Target, the bacillithiol system redox-active protein YtxJ from an Acidobacteriota bacterium: MTTYQEIESKTKLEELIRSTREHPLLIFKHSNSCGISNRAFDEFQKYLDTPESASVGNYVIVVQNSREASDELERLTGIRHESPQAILVNKGKAIWSDSHMALKKGLLLDALKNLSL

Starting minibinder: SRWERAKPVLREFLDAARRRGRISRQMQGEFEERFRGLAEANPAQALIDFEHIVEDLGREFSPGERRDLVRRFRRALQ

Predicted starting complex, target first:
């Protein structure tokens, strides 16, 4: 079972984005008051139960806990903020993203295929 | 029913989001099914979720248009 860590600061986010030169990250933006985001977060947790999820670092930004980290992710990637939203980052660049009702376990697993390109 | 009153407002928004390429037809159906279930069972959560998707998927609407959509949806759930 793969775990995730929460990103609670702009500084930590910046460090992690730089680290993608060595190891890709899947970052999940979560709004914990929104039922659509909660449903997608359940799917993200199912994704974490798969062996494939261990191939990336898995992180969560809870928007209510750190708007600065959420805003910085938008600035660094150029991906318009949404929640729920998942962004796959490799070598400092967002190489895949999706949001809202699309965020299901299967889509998250399929997103990892972008690392082979 | 709350769903029958809310459905036209929801569809107005989702149709526009789909025409602008923000959601697929499949995603629109999934949104509709979710709100159908929530409108009767938990209208407060339905309103929260509608406000949220209008903010995220409706950025091409003016702020006034977004407020009007939310107001009409809230009224429909009453």
């Amino acid at each position: 079972m793969t775990t995730y860590q929460e990103i609670e600061s702009k500084t930590k986010l910046e460090e992690l984005i730089r680290s993608t030169r060595e190891h890709p990250l899947l970052i999940f933006k979560h709004s914990n008051s929104c039922g659509i985001s909660n449903r997608a977060f359940d799917e993200f947790q199912k994704y974490l139960d798969t062996p494939e999820s261990a191939s990336v670092g898995n992180y969560v930004i809870v928007v209510q806990n750190s708007r600065e980290a959420s805003d910085e992710l938008e600035r660094l990637t150029g991906i318009r903020h949404e929640s729920p939203q998942a962004i796959l980052v490799n070598k400092g660049k967002a190489i895949w993203s999706d949001s809202h009702m699309a965020l299901k376990k299967g889509l998250l697993l399929d997103a990892l295929k972008n690392l082979s390109l | 029913s709350r769903w029958e009153r809310a459905k036209p407002v929801l569809r107005e928004f989702l149709d526009a989001a789909r025409r602008r390429g923000r959601i697929s037809r499949q995603m629109q159906g999934e949104f509709e099914e979710r709100f159908r279930g929530l409108a009767e069972a938990n209208p407060a959560q339905a309103l929260i979720d509608f406000e949220h998707i209008v903010e995220d998927l409706g950025r091409e609407f003016s702020p006034g248009e977004r407020r009007d959509l939310v107001r009409r949806f809230r009224r429909a759930l009453q």

All structures and binding changes here are computed predictions, not laboratory measurements.

## Variant 1

The first variant is p.Gln45Lys/p.Ile48Ala/p.Asp49Ser, in binder helix 3. Gln45 hydrogen-bonds to the backbone of target Ser33, which Ile48 grazes. Asp49 hydrogen-bonds to the target's Gly35 backbone and rests against its Ile36.

It ranks worse than the starting design, with no reliable binding pose. Serine may be too short to replace Asp49, though the substitutions cannot be separated.

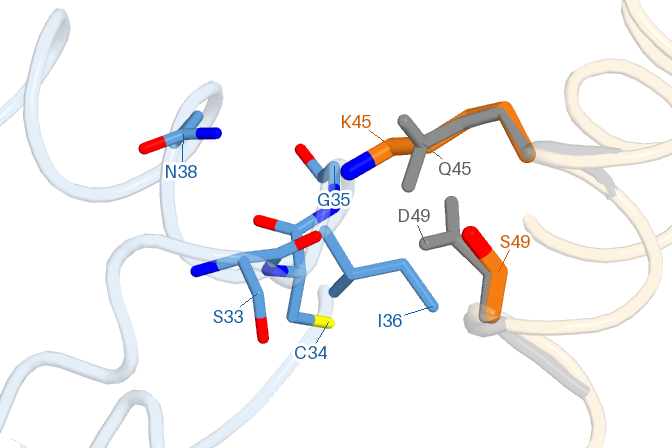
p.Asp49Ser/p.Gln45Lys near target Ser33, Gly35 and Ile36, overlaid on the earlier pose, with old side chains gray, new ones orange and target residues blue. Only one of the repeated predictions is pictured each time, with dashes for its possible hydrogen bonds; some don't hold up in repeat predictions, and the text doesn't count them.

## Variant 2

In p.Glu30Ile/p.Asp49Glu/p.Glu60Val, Glu30 starts with a salt bridge to target Lys104, Asp49 with its bond to target Gly35, and Glu60 with marginal contact to target Arg80.

Predicted affinity falls, and the binder's placement becomes uncertain. Glutamate preserves the charge at 49, but its extra length might misalign the backbone bond.

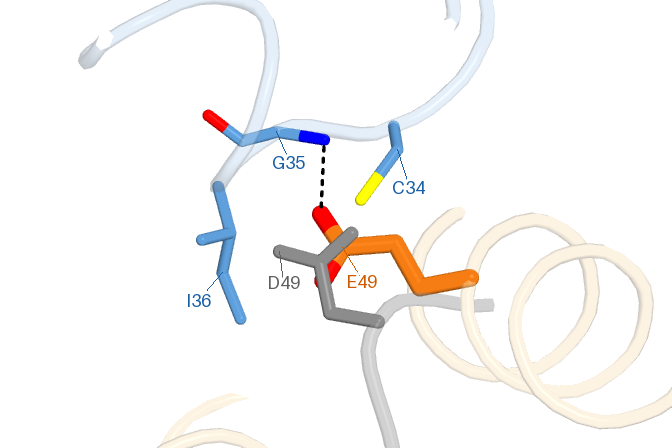
p.Asp49Glu beside target Cys34, Gly35 and Ile36.

## Variant 3

Next is p.Arg22Tyr/p.Glu30His/p.Arg59Gln. Arg22 pairs with target Glu82, and Glu30 with target Lys104. Arg59 lies against the target's Arg80 and hydrogen-bonds to its His81 backbone.

The variant underperforms in silico and yields no dependable pose. Both arginines sit near the like-charged Arg80, yet their polar contacts may outweigh that repulsion.

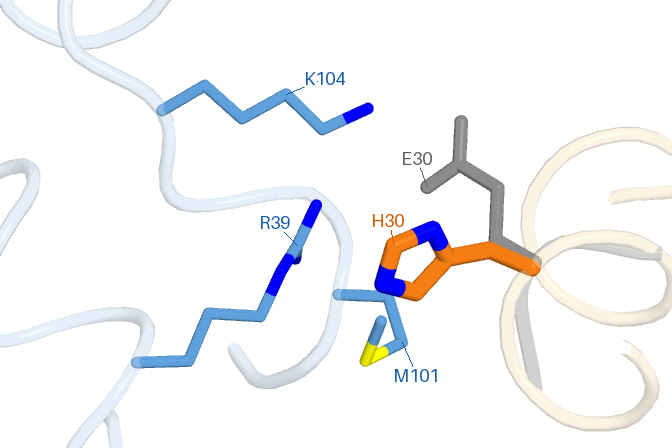
p.Glu30His overlaid on the earlier pose, with target Arg39, Met101 and Lys104.

## Variant 4

Alone, p.Ile53Thr changes a helix 3 residue that only brushes target Ile36 and His100.

It comes out behind in the prediction, without a trustworthy pose. Such faint contacts explain little; a smaller, more polar side chain may weaken the binder's own packing.

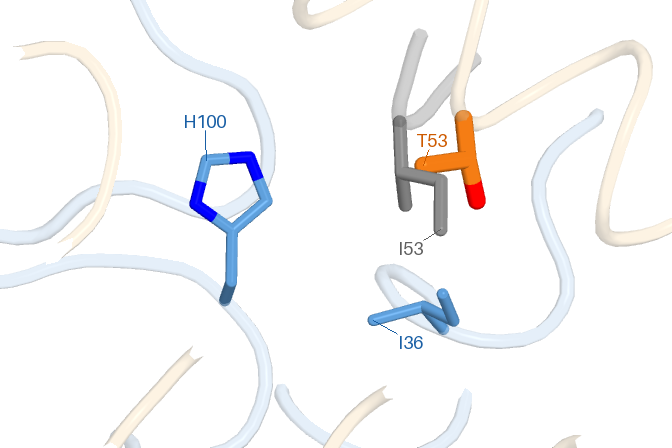
p.Ile53Thr with target Ile36 and His100.

## Variant 5

p.Asp56Asn/p.Leu57Met/p.Arg59Lys alters the end of helix 3 and the following loop. Asp56 hydrogen-bonds to the target's His100 and Ser83 backbone, Leu57 leans on that histidine, and Arg59 bonds to the target's His81 backbone.

The result is a predicted loss, with the pose unresolved. Even conservative swaps can matter: asparagine trades an accepting oxygen for a donor, and lysine lacks arginine's flat, multi-donor tip.

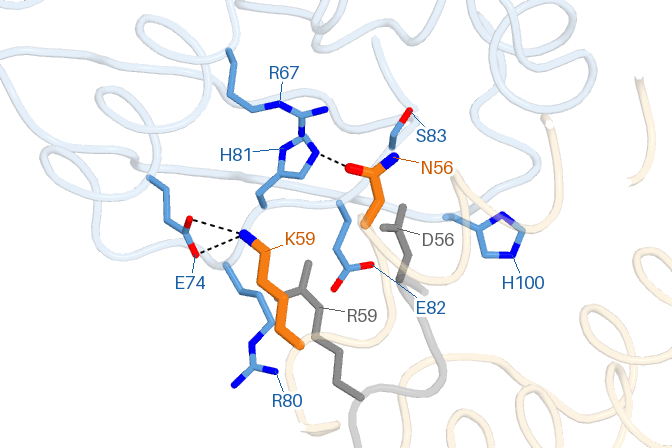
p.Asp56Asn/p.Arg59Lys among target Glu74, Arg80, His81, Ser83 and His100.

## Variant 6

With p.Arg22Gln/p.His52Thr/p.Asp56Leu, the residues replaced are Arg22, paired with target Glu82, and His52 and Asp56, both hydrogen-bonded to target Ser83. His52 also touches target Cys34.

This ranks worse and cannot be placed with confidence. Leucine's side chain cannot hydrogen-bond and threonine has little reach, so the hold on Ser83 probably suffers.

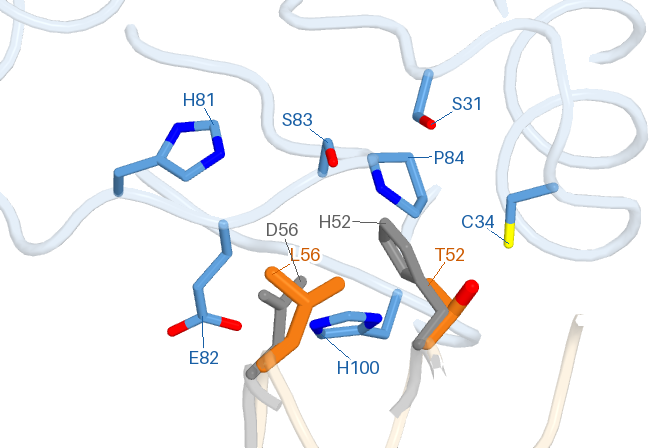
p.Asp56Leu/p.His52Thr overlaid on the earlier pose, near target Cys34, Ser83 and His100.

## Variant 7

p.Met27Arg/p.Glu30Leu/p.Glu65Arg involves helices 2 and 4. Met27 contacts target Ala102, Glu30 pairs with target Lys104, and Glu65 has no lasting target contact.

Predicted affinity rises, making this the incumbent. Arg27 keeps the Ala102 contact and forms a salt bridge with target Asp98, Leu30 settles against target Met101, and Arg65 stays off the interface. The new ion pair or the nonpolar packing could each be responsible.

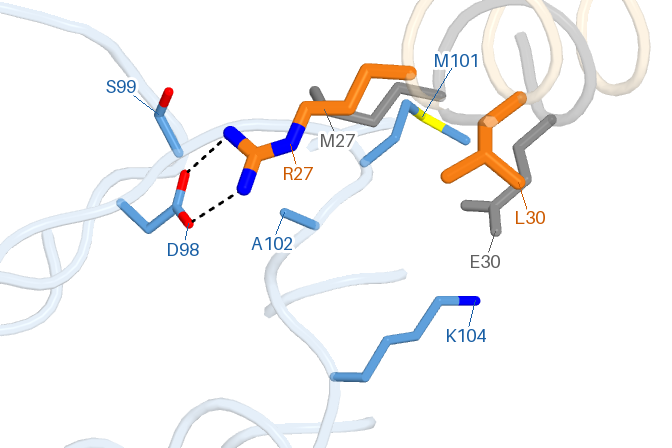
p.Met27Arg/p.Glu30Leu with target Asp98, Met101, Ala102 and Lys104.

## Variant 8

On that background comes p.Leu30Pro/p.Asp49Leu/p.Arg59Gln. Leu30 covers target Met101, Asp49 here bonds to the backbone of target Gly35 and Ile36, and Arg59 has a salt bridge to target Glu74.

The variant falls far behind in the prediction, with no credible pose. Each substitution is suspect: proline disrupts helices, leucine cannot replace the polar bonds, and glutamine has no charge.

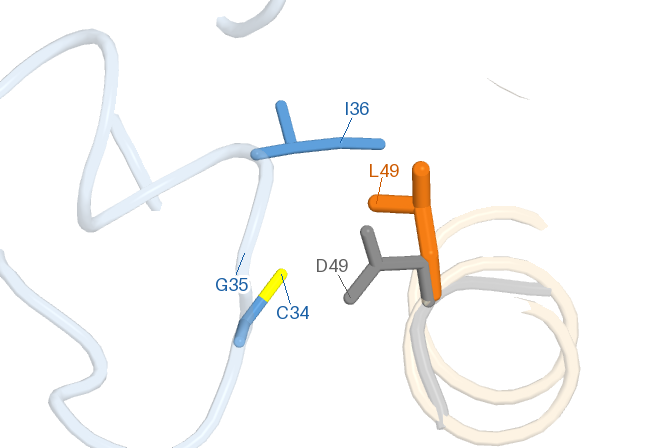
p.Asp49Leu overlaid on the earlier pose, beside target Cys34, Gly35 and Ile36.

## Variant 9

p.Phe31Leu tests a helix 2 ring nestled among target Ile36, His100 and Met101.

It underperforms the incumbent in silico, and its pose is uncertain. Leucine is also nonpolar, so the size and flat shape of phenylalanine probably matter.

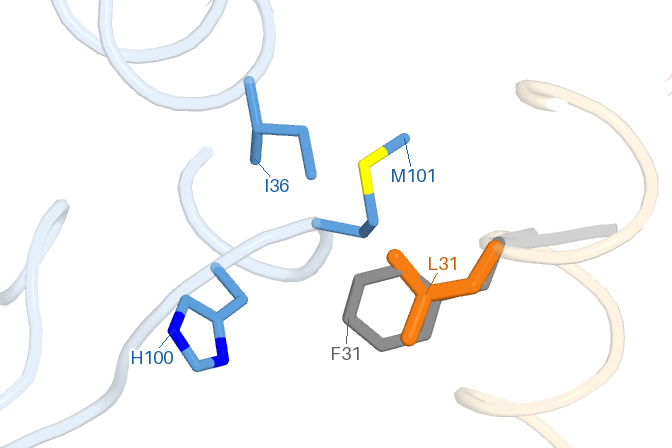
p.Phe31Leu amid target Ile36, His100 and Met101.

## Variant 10

In p.Arg22Trp/p.Asp56His/p.Glu60Asp, Arg22 initially contacts target Arg80 and Glu82, Asp56 bonds to target Ser83 and His100, and Glu60 skims Arg80.

A large predicted loss follows, with no convincing placement. Rings at 22 and 56 may crowd this polar patch, though no single cause is isolated.

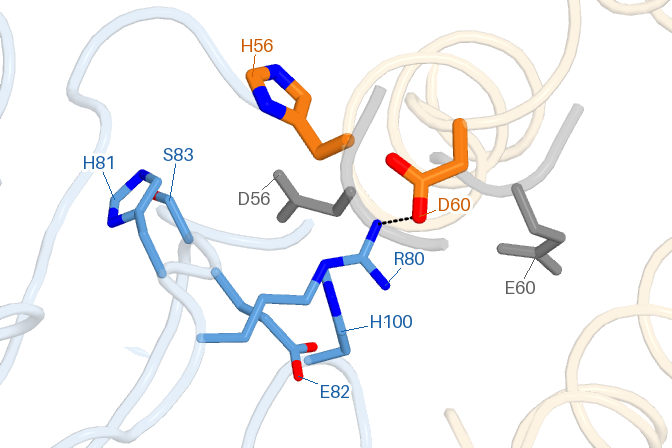
p.Asp56His/p.Glu60Asp near target Arg80, Glu82, Ser83 and His100.

## Variant 11

p.Arg34Gln replaces a helix 2 arginine that lies over target Gly35, Ile36 and Met101, close to the target's positively charged Arg39.

It ranks far better and becomes the incumbent. Gln34 hydrogen-bonds to Arg39 and still touches Met101, although binder Arg22 loses its salt bridge to target Glu82. Turning a repulsive neighbor into a compatible one likely explains the improvement.

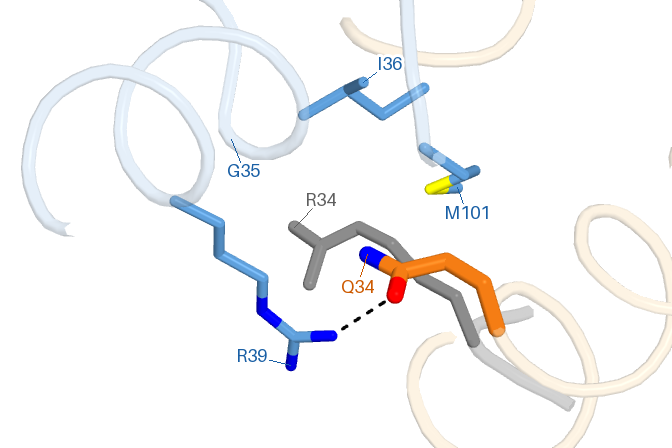
p.Arg34Gln with target Gly35, Ile36, Arg39 and Met101.

## Variant 12

p.Glu60Pro changes a loop residue that, in the new incumbent, forms a salt bridge with target Arg80.

Predicted affinity drops. Pro60 makes no stable target contact, and binder Asp56 loses its backbone hydrogen bond to Arg80. Proline may reshape the loop as well as remove the charge.

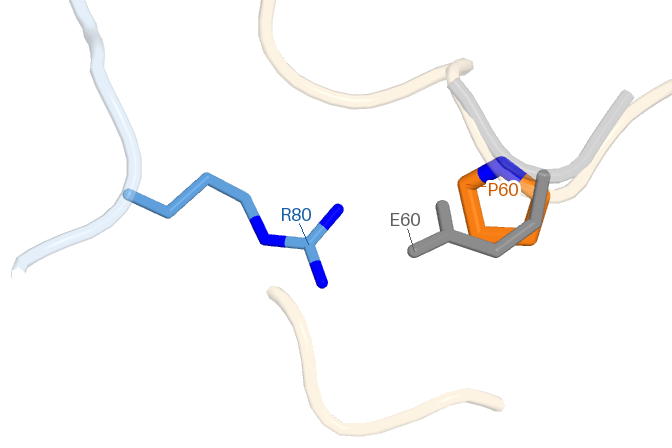
p.Glu60Pro next to target Arg80.

## Variant 13

p.Glu60Asp shortens the same partner of target Arg80 while keeping its charge.

It comes out behind in the prediction, although Asp60 retains the salt bridge. The contacts do not account for this; glutamate's reach may allow better geometry.

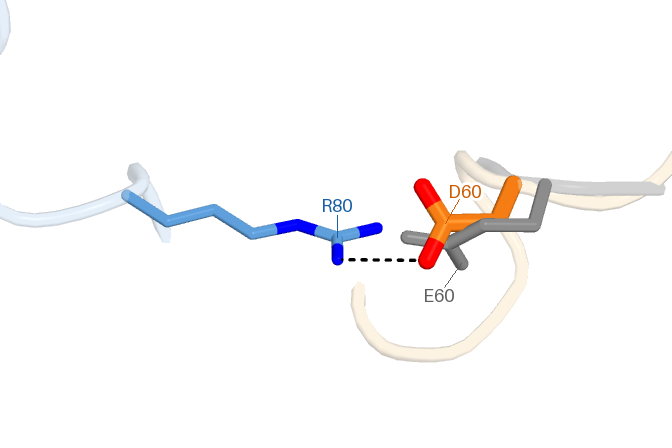
p.Glu60Asp next to target Arg80.

## Variant 14

Next comes p.Arg27Lys/p.Gln45Ser/p.Asp56Glu. Arg27 pairs with target Asp98, Gln45 bonds to the backbone of target Ser33, and Asp56 engages target Arg80, Ser83 and His100.

The variant ranks far worse. Lys27 keeps its salt bridge, but Ser45 loses contact. Glu56 still bonds to Ser83 and His100, though no longer to Arg80. The binder's Leu30–Met101, Asp49–Gly35 and Arg59–Glu74 interactions with the target also lapse, suggesting that altered side-chain lengths shift the whole fit.

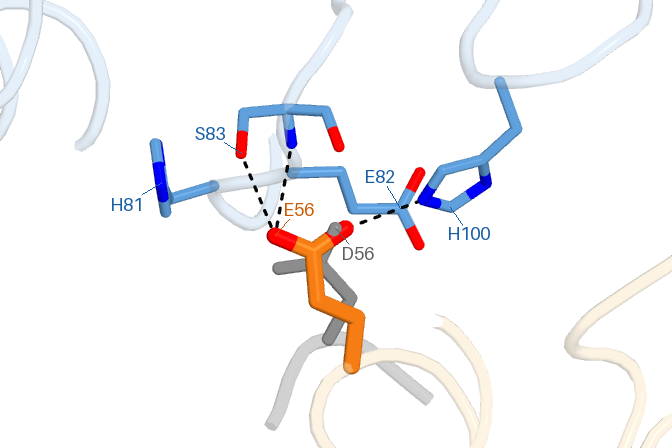
p.Asp56Glu with target His81, Glu82, Ser83 and His100.

## Variant 15

In p.Leu30Tyr/p.Gln34Asn/p.Gln45Arg, the original Leu30 and Gln34 both touch target Met101. Gln34 also bonds to target Arg39, and Gln45 to target Ser33.

Predicted affinity falls sharply. The new residues preserve all these contacts, and Arg45 adds packing against target Gly35, so the contacts leave the loss unexplained.

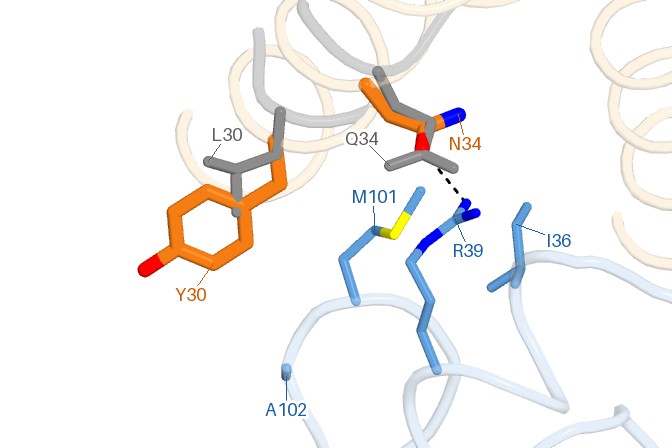
p.Gln34Asn/p.Leu30Tyr near target Ile36, Arg39, Met101 and Ala102.

## Variant 16

p.Arg27Met/p.Gln34Trp/p.Ala39Ser lies wholly in helix 2. Arg27 pairs with target Asp98, Gln34 contacts target Arg39 and Met101, and binder Ala39 has no persistent partner.

It outperforms the incumbent in silico by a wide margin and takes its place. Trp34 spreads across target Gly35, Ile36, Arg39 and Met101, while the restored Met27 meets target Met101 and Ala102. Ser39 remains uninvolved, and binder Asp49 gains a bond to the Ile36 backbone. Broader packing plausibly outweighs the lost polar contacts, though tryptophan's share is not isolated.

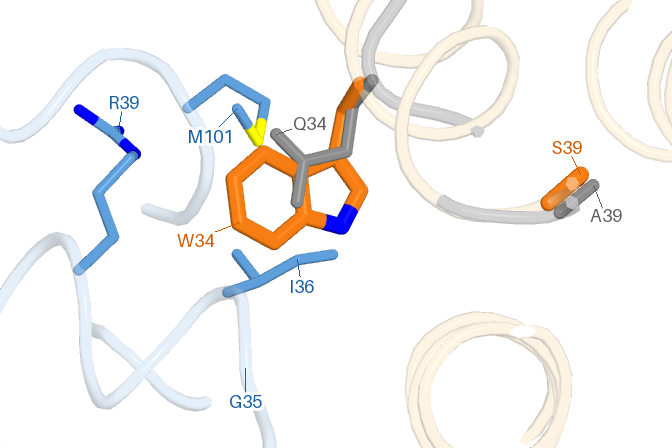
p.Gln34Trp/p.Ala39Ser with target Gly35, Ile36, Arg39 and Met101.

## Variant 17

p.Gln45Asp/p.Asp49Ser/p.Ile53Met returns to helix 3. Gln45 and Asp49 bond to the target backbone at Ser33, Gly35 and Ile36, while Ile53 grazes Ile36.

This is a large predicted loss, without a reliable pose. Shorter side chains at 45 and 49 may fail to reach the backbone, consistent with variants 1 and 14.

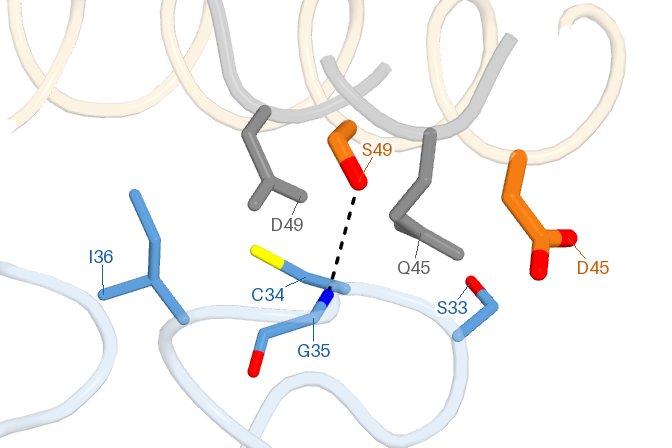
p.Asp49Ser/p.Gln45Asp along target Ser33, Cys34, Gly35 and Ile36.

## Variant 18

In p.Arg22Lys/p.Phe31Leu/p.His52Ala, Arg22 starts against target Arg80, Phe31 against target Ile36, His100 and Met101, and His52 against target Cys34 and Ser83.

The variant ranks far worse. Lys22 disengages, Leu31 reaches only Met101, and Ala52 loses the Ser83 hydrogen bonds. Binder Arg59 also parts from target Glu74. Smaller side chains probably leave gaps, echoing variant 9.

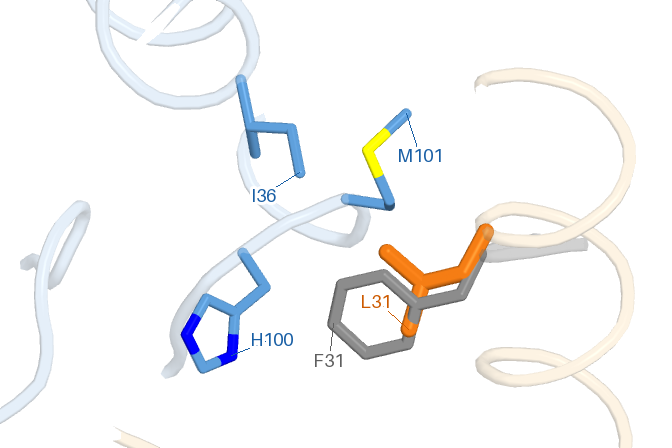
p.Phe31Leu with target Ile36, His100 and Met101.

## Variant 19

p.Arg22Lys/p.Leu30Phe/p.Trp34Tyr replaces Arg22 on target Arg80, Leu30 on target Met101, and Trp34 across target Gly35, Ile36, Arg39 and Met101.

It comes out far behind in the prediction. Lys22 stays near Arg80's charge without packing against it, while Phe30 retains Met101. Tyr34 bonds to the Ile36 backbone but gives up Gly35 and Arg39, and binder Asp49 loses its own Ile36 bond. Reduced coverage by the smaller ring may contribute.

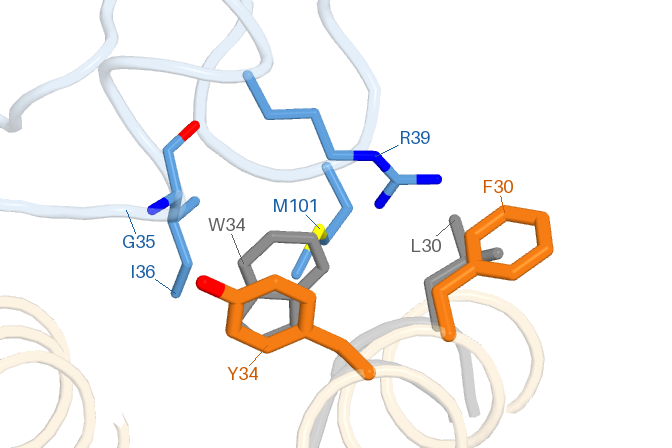
p.Trp34Tyr/p.Leu30Phe near target Gly35, Ile36, Arg39 and Met101.

## The final design

Variant 16 is the overall best, ranking far better than the start with a confidently predicted interface. Its net substitutions are p.Glu30Leu/p.Arg34Trp/p.Ala39Ser/p.Glu65Arg.

Final sequence: SRWERAKPVLREFLDAARRRGRISRQMQGLFEEWFRGLSEANPAQALIDFEHIVEDLGREFSPGRRRDLVRRFRRALQ

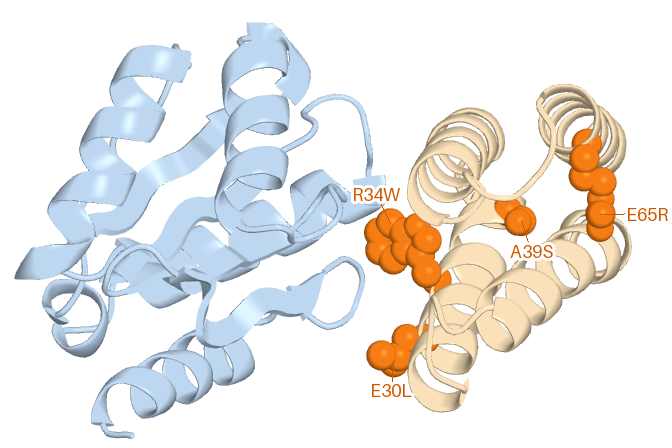
The final complex, with the target pale blue, the binder pale orange and side chains that differ from the start as orange spheres.

## What the target wants

The predictions favor a largely nonpolar helix 2 face over target Ile36, Met101 and Ala102: methionine at binder position 27, leucine at 30, phenylalanine at 31 and 35, and tryptophan at 34. Glutamine also outranks arginine at 34, which argues against positive charge beside target Arg39.

On helix 3, they favor polar side chains of precise length. Gln45 and Asp49 bond to the target backbone from Ser33 to Ile36, His52 and Asp56 hold target Ser83, and Asp56 and Leu57 meet target His100. In the binder's loops, Arg22, Arg59 and Glu60 surround target Arg80, with Arg59 also pairing with target Glu74.

Single substitutions point to avoiding leucine at 31, threonine at 53, and proline or aspartate at 60. Resizing the polar residues at 45, 49, 52 and 56, or replacing Arg22 or Arg59, also looks unfavorable in the predictions, although that evidence comes only from combined substitutions.